# Tuning a minibinder against the UPF0179 protein MMALV_05770

This site on the archaeal UPF0179 protein MMALV_05770 poses a mixed chemical problem. Hydrophobic side chains lie among acidic groups and exposed backbone, so a binder has to cover greasy surface without stranding polar atoms that would otherwise bond to water.

Target sequence: MIQLTLVSEDLAKEENRFIYLGPQLECKGCKVKDICLNLEKGSEYRIKKLRKPTHDCDMIEGLVHVVEVEKVSRKAVVEKKIAMEGSRISFQPSECGQVGCPHFYECNPTGVDAGTKVSIETVGEKAECPIGQSRTLVTIM

Starting 66-residue minibinder: QRLPVMVRYIVYQLVQERYRNGLSYREAKKLVKKLKKYLSKEQYREVKKIIRSAFHGQHPFEQLLQ

Co-folded model of the target and the binder:
Amino acid sequence: MIQLTLVSEDLAKEENRFIYLGPQLECKGCKVKDICLNLEKGSEYRIKKLRKPTHDCDMIEGLVHVVEVEKVSRKAVVEKKIAMEGSRISFQPSECGQVGCPHFYECNPTGVDAGTKVSIETVGEKAECPIGQSRTLVTIM
Amino acid sequence: QRLPVMVRYIVYQLVQERYRNGLSYREAKKLVKKLKKYLSKEQYREVKKIIRSAFHGQHPFEQLLQ
Repeated sequence: MIQLTLVSEDLAKEENRFIYLGPQLECKGCKVKDICLNLEKGSEYRIKKLRKPTHDCDMIEGLVHVVEVEKVSRKAVVEKKIAMEGSRISFQPSECGQVGCPHFYECNPTGVDAGTKVSIETVGEKAECPIGQSRTLVTIM
Repeated sequence: QRLPVMVRYIVYQLVQERYRNGLSYREAKKLVKKLKKYLSKEQYREVKKIIRSAFHGQHPFEQLLQ
């Protein structure tokens, strides 16, 4: 499904990906907010096409561009025992302190709060865990 | 060039502060300036772009980690 949104000029390039973080309080009085606010919080999107219109955004002191995006599956890491294709889980961030771990941000995905219901789309390889937990790469929707 | 591990974590935390507690873009810019001395000019430019997009509500997550 192709949707329209506004992205900062820094991000306005075909095939750039982003996580939508939800509405901002500063947007409440904005004339174009309905374009900016039509995505699902915590979901990942890929820019498919740049459209011509641009608008000023005072919140970020810069231009935003109208783009076409599509929702894509997002990488995450979960415990092996719940990593089951087609299952719907309550996501629990690992909260480990291993910030140098290559999987830290997949175990603690931005925009996905503890208890968020997500669907496991695919189950991938073992995610090596420096503290010895049994963890698996997955994609979620 | 990859960002230093601690800079990636600080950027992650700034975005969490925006998301959870309403940290403003202007406040974040002041904090990001403190990172300048730990980064090349190209890395600092990239961090500024990531922060601006993320504080608009679109986090270019892969760019932070690549």

All structures and binding changes here are computed, and none is a lab measurement. Each variant is made from the running best and compared with it, and a change is carried forward only where stated. Residues belong to the binder unless marked as the target's.

## Helix 1 and the loop after helix 3

Y12H is predicted to bind more weakly than the start. In helix 1, Y12 rests against target F104 and Y105 and hydrogen bonds to the backbone of target N108. The smaller histidine keeps only the contact with target Y105, and nearby Y9 loses its hold on both target aromatics.

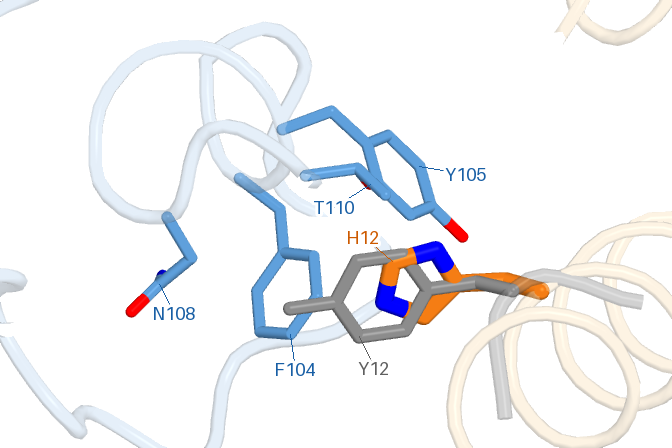
Y12H near target F104, Y105 and N108, with the old side chain gray, the new one orange and target residues blue. Here and below, any dashes link polar atoms that lie close in one sampled model; only those that persist from model to model count as bonds in the text.

Q58D, in the loop after helix 3, is computed to be unfavorable. Glutamine hydrogen bonds to the backbone of target L6 and lies against target V7 and F18, whereas aspartate only grazes the surface, and the binder shifts. A shorter, charged group with no hydrogen to donate probably suits this spot poorly.

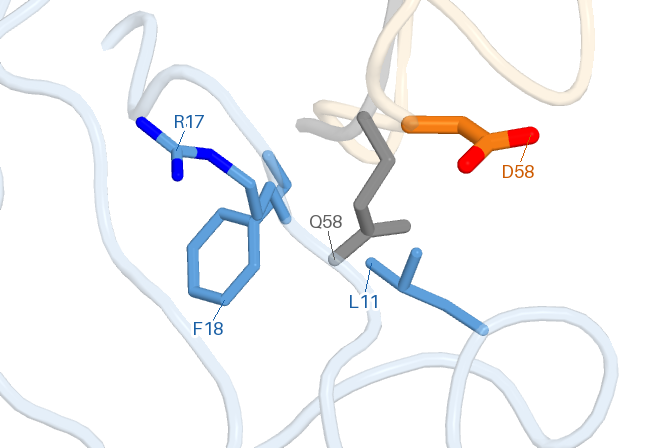
Q58D near target L11, R17 and F18, with the old binder laid onto the new pose.

Y9V has a large negative predicted effect. The helix 1 tyrosine touches target V99 and F104, and its backbone hydrogen bonds to target Y105. Valine retains only target V99, which suggests it is too short to span this patch.

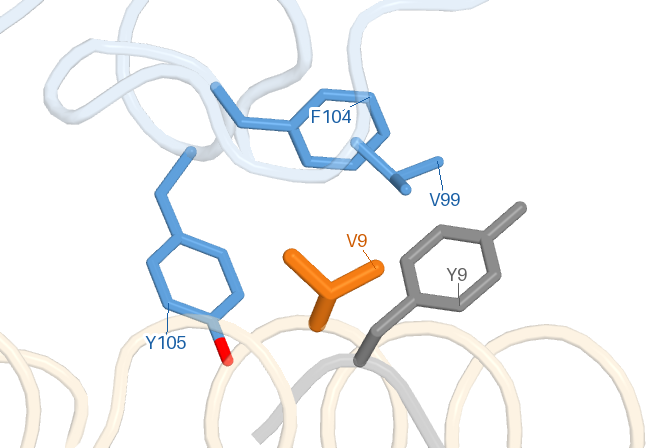
Y9V beside target V99, F104 and Y105.

M6L leaves predicted binding essentially unchanged. This helix 1 methionine only brushes target V99, and leucine makes no lasting contact, so there seems to be little at stake.

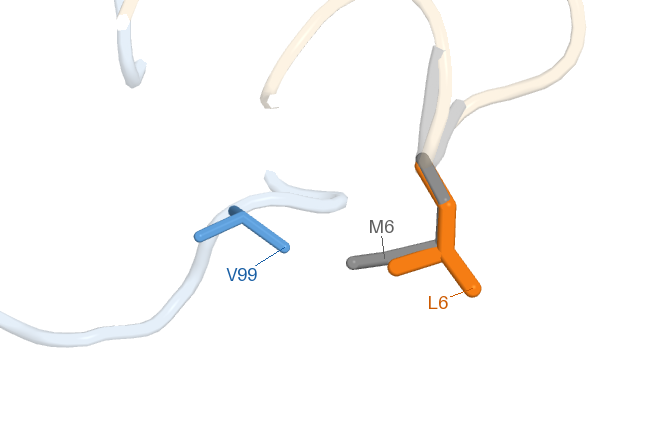
M6L beside target V99.

## Helix 4 and the target's aromatic patch

With L65F, the binder is predicted to bind more weakly. Both side chains sit against target Y105 from helix 4, so the contacts do not explain the loss.

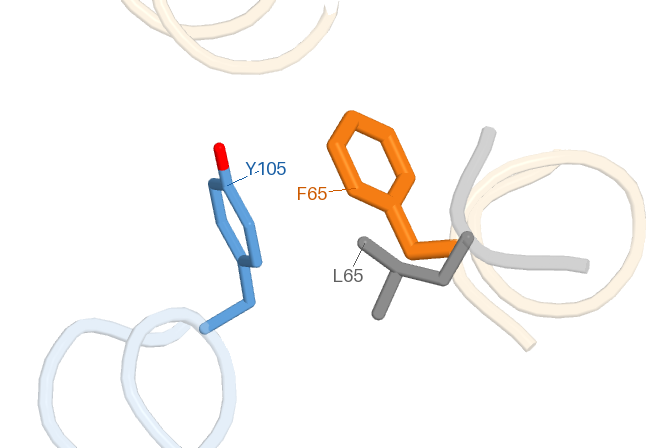
L65F next to target Y105.

The predicted effect of Q63N is negative. The helix 4 glutamine skims target L11 and N16, while asparagine has no steady partner. P60 and E62 actually gain contacts, including a salt bridge from E62 to target R74, leaving the cause unclear.

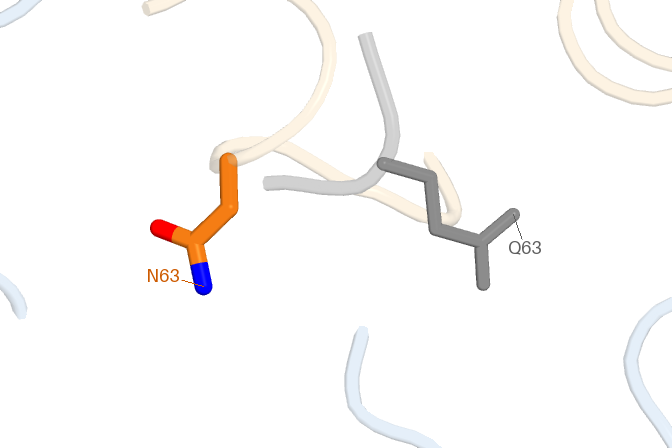
Q63N with the old binder laid onto the new pose and no target residue close enough to draw.

F61I is computed to be unfavorable. This helix 4 side chain trades target Y105 for target R17 and I19, and the salt bridge from R26 to target E61 disappears. Leaving the target tyrosine may be the cost, and isoleucine's branch next to the backbone may also suit the helix less well.

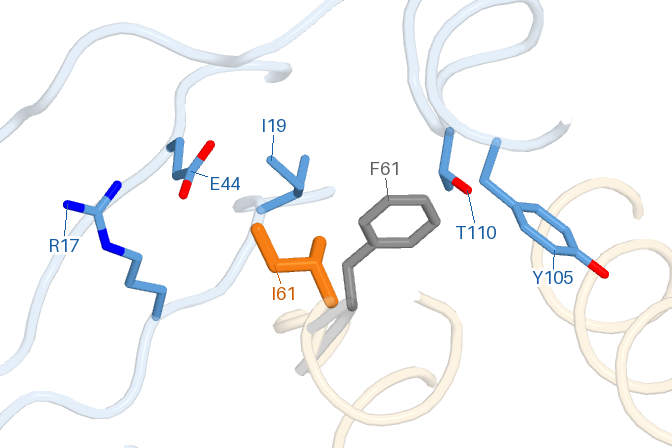
F61I among target R17, I19 and Y105.

Y12V is predicted to bind much more weakly. The binder can no longer be placed with confidence, so its new contacts cannot be read. Valine presumably cannot replace either the ring against target F104 and Y105 or the hydrogen bond to target N108.

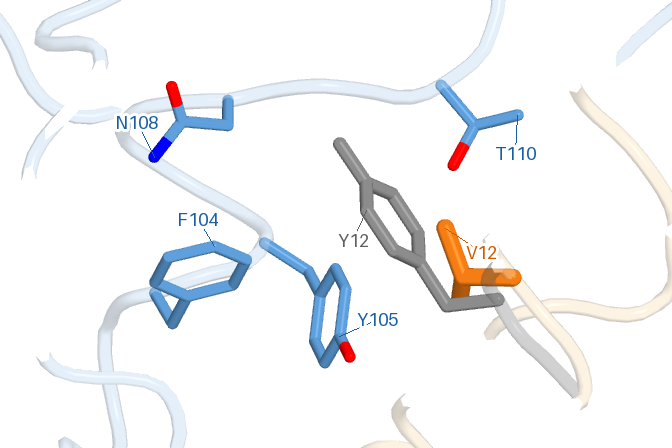
Y12V with target F104, Y105, N108 and T110.

## Around target L21 and along helix 1

H59F is predicted to bind much more tightly and becomes the running best. Both versions of this loop residue form a backbone-to-backbone hydrogen bond with target I19 and lie against target L21 and T110. Elsewhere, V15 now reaches target L21, and Y19 hydrogen bonds to the backbone of target G111. Since position 59 keeps the same partners, the likely gain is chemical: phenylalanine covers hydrophobic surface without taking histidine's polar nitrogens out of water.

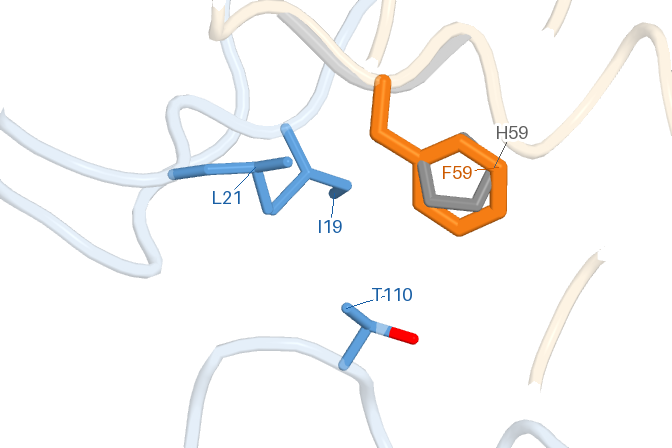
H59F beside target I19, L21 and T110.

On the H59F background, Y12I has a negative predicted effect. Isoleucine keeps target Y105 but loses target F104 and the bond to target N108, and Y9 again loses contacts. All three replacements at position 12 point to a preference for tyrosine's large ring and hydroxyl, though they do not separate the two features.

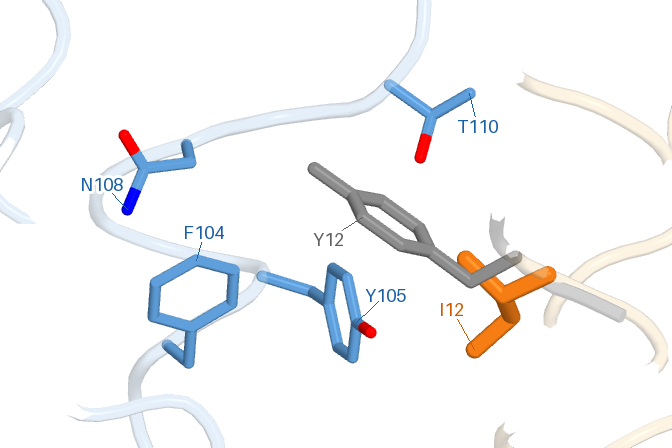
Y12I near target F104, Y105, N108 and T110.

A54Y is computed to be strongly unfavorable. The helix 3 alanine hardly reaches target L21. Tyrosine does settle against it, but Y9 loses target F104 and Y105, and Y12 loses its bond to target N108. The added bulk may disturb how helix 1 sits.

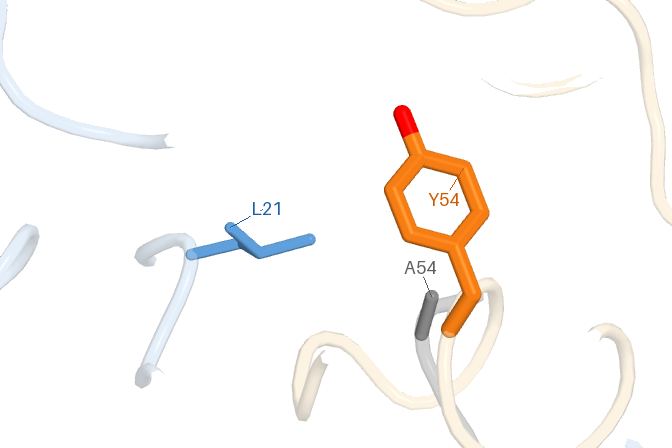
A54Y next to target L21.

## The acidic edge

K29E is predicted to bind more weakly. The helix 2 lysine forms a salt bridge with target E61, while glutamate finds no steady partner, as might be expected of an acid facing another acid. Y19 also loses its contact with target D113.

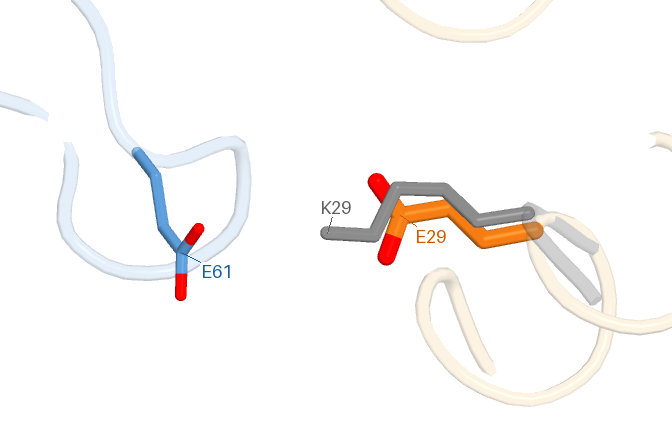
K29E near target E61.

For R52L, the computed effect is about neutral. From helix 3, arginine forms salt bridges with target E9 and D10, bonds to the backbone of target E61 and touches target I60. Leucine keeps only the last of these. Exposed salt bridges often contribute little net energy, and new contacts between Y12 and target T110 may also compensate. The running best keeps R52.

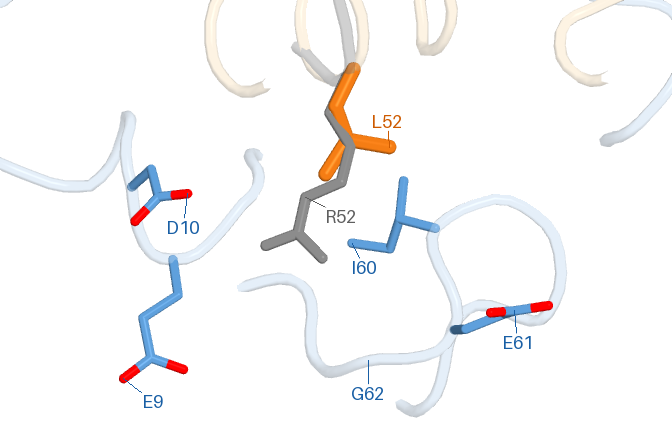
R52L among target E9, D10, I60 and E61.

## Hydrophobic contacts at target L21 and I60

The predicted effect of V15L is strongly negative. In the running best, this helix 1 valine rests on target L21, which the larger leucine only grazes. Y9 and Y12 lose the same contacts as with A54Y, hinting that extra bulk at either position unsettles helix 1 on the aromatic patch.

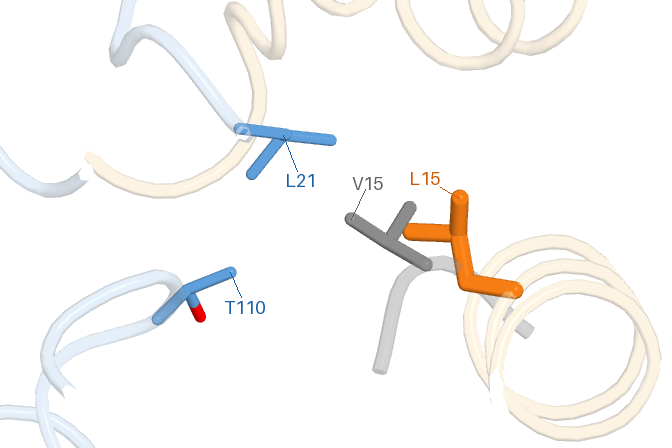
V15L beside target L21 and T110.

Y25K is computed to be unfavorable. The helix 2 tyrosine covers target I60, whereas lysine moves to target M59 and hydrogen bonds to its backbone. H56 also loses target L6 and V7. New hydrogen bonds here and elsewhere apparently fail to repay the lost packing.

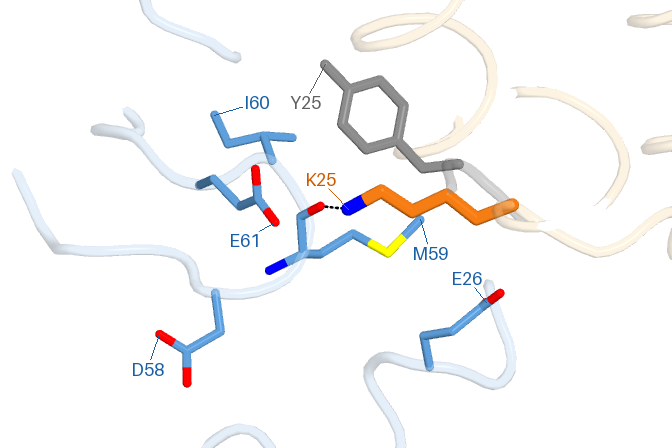
Y25K near target M59, I60 and E61.

H56V makes no appreciable difference to predicted binding and is not carried forward. The helix 3 histidine nestles among target L6, V7, M59, I60 and V64, while valine reaches only target I60. New bonds from R52 and Q58 to the target backbone may offset that loss, or histidine's contacts may be worth less than they appear.

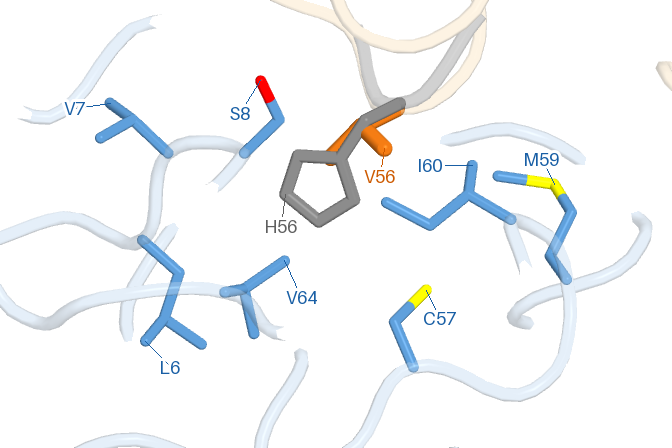
H56V among target L6, V7, M59, I60 and V64.

## Either side of target Y105

F61L is predicted to bind more tightly, and it joins H59F in the running best. Leucine keeps phenylalanine's contact with target Y105 and adds target I19. Isoleucine, tried before H59F was present, also reaches target I19 but lets go of the tyrosine. The likely advantage of leucine is a shape that touches both while sitting comfortably in helix 4.

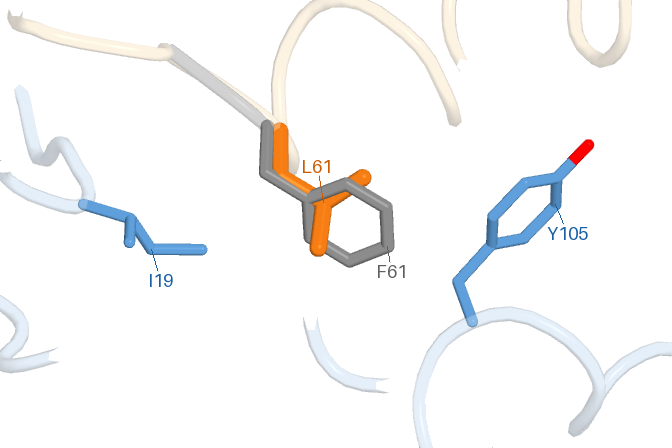
F61L with target I19 and Y105.

Y9R is computed to be about neutral against H59F/F61L, so Y9 stays. Arginine preserves the contacts with target V99 and F104, adds target Y105, and hydrogen bonds to the backbone of target Q98 and V99. Set beside Y9V, this suggests that reach matters more here than an aromatic ring.

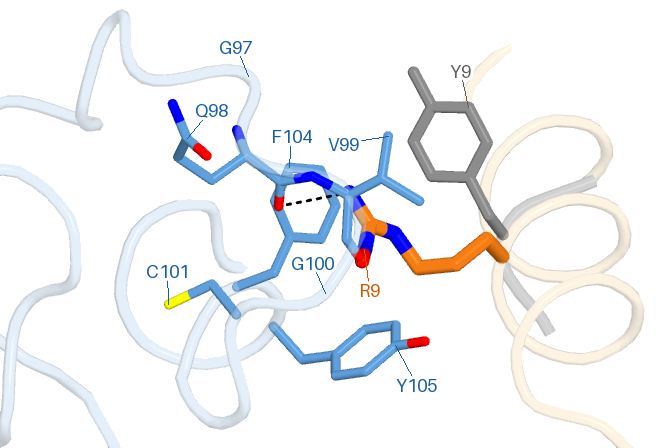
Y9R near target Q98, V99, F104 and Y105.

## The interface as a whole

The overall best is H59F/F61L, which has a confidently modelled interface and is predicted to bind much more tightly than the start.

Final sequence: QRLPVMVRYIVYQLVQERYRNGLSYREAKKLVKKLKKYLSKEQYREVKKIIRSAFHGQFPLEQLLQ

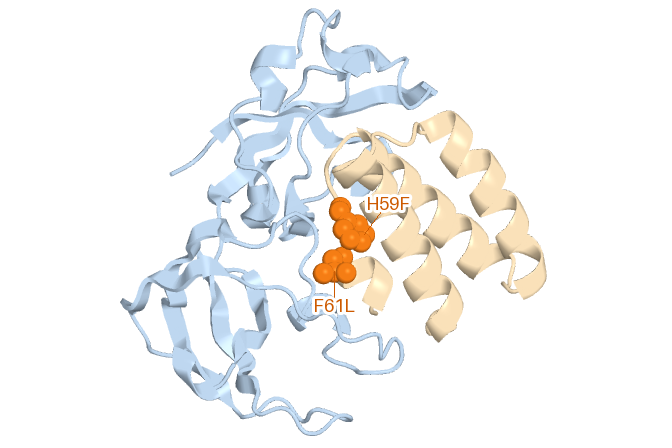
The final complex, with the target pale blue, the binder pale orange and the H59F/F61L side chains as orange spheres.

The predictions favor a binder loop that pairs with the target's backbone and covers the hydrophobic side chains beside it. G57 and F59 bond through their backbones to target L21 and I19, and Q58 bonds to the backbone of target L6. Phenylalanine is strongly preferred to histidine at position 59, and glutamine does better than aspartate at 58.

Around target F104 and Y105, they favor tyrosine at binder position 12, a long side chain such as tyrosine or arginine at 9, and leucine at 61 and 65. At the acidic edge, they favor Y25 over target I60 and a positive K29 facing target E61. Positions 6, 52 and 56 tolerate the aliphatic replacements tried.

The changes to avoid, by these predictions, are smaller side chains at 9 and 12, extra bulk at 15, 54 and 65, acids at 29 and 58, lysine at 25, isoleucine at 61 and asparagine at 63.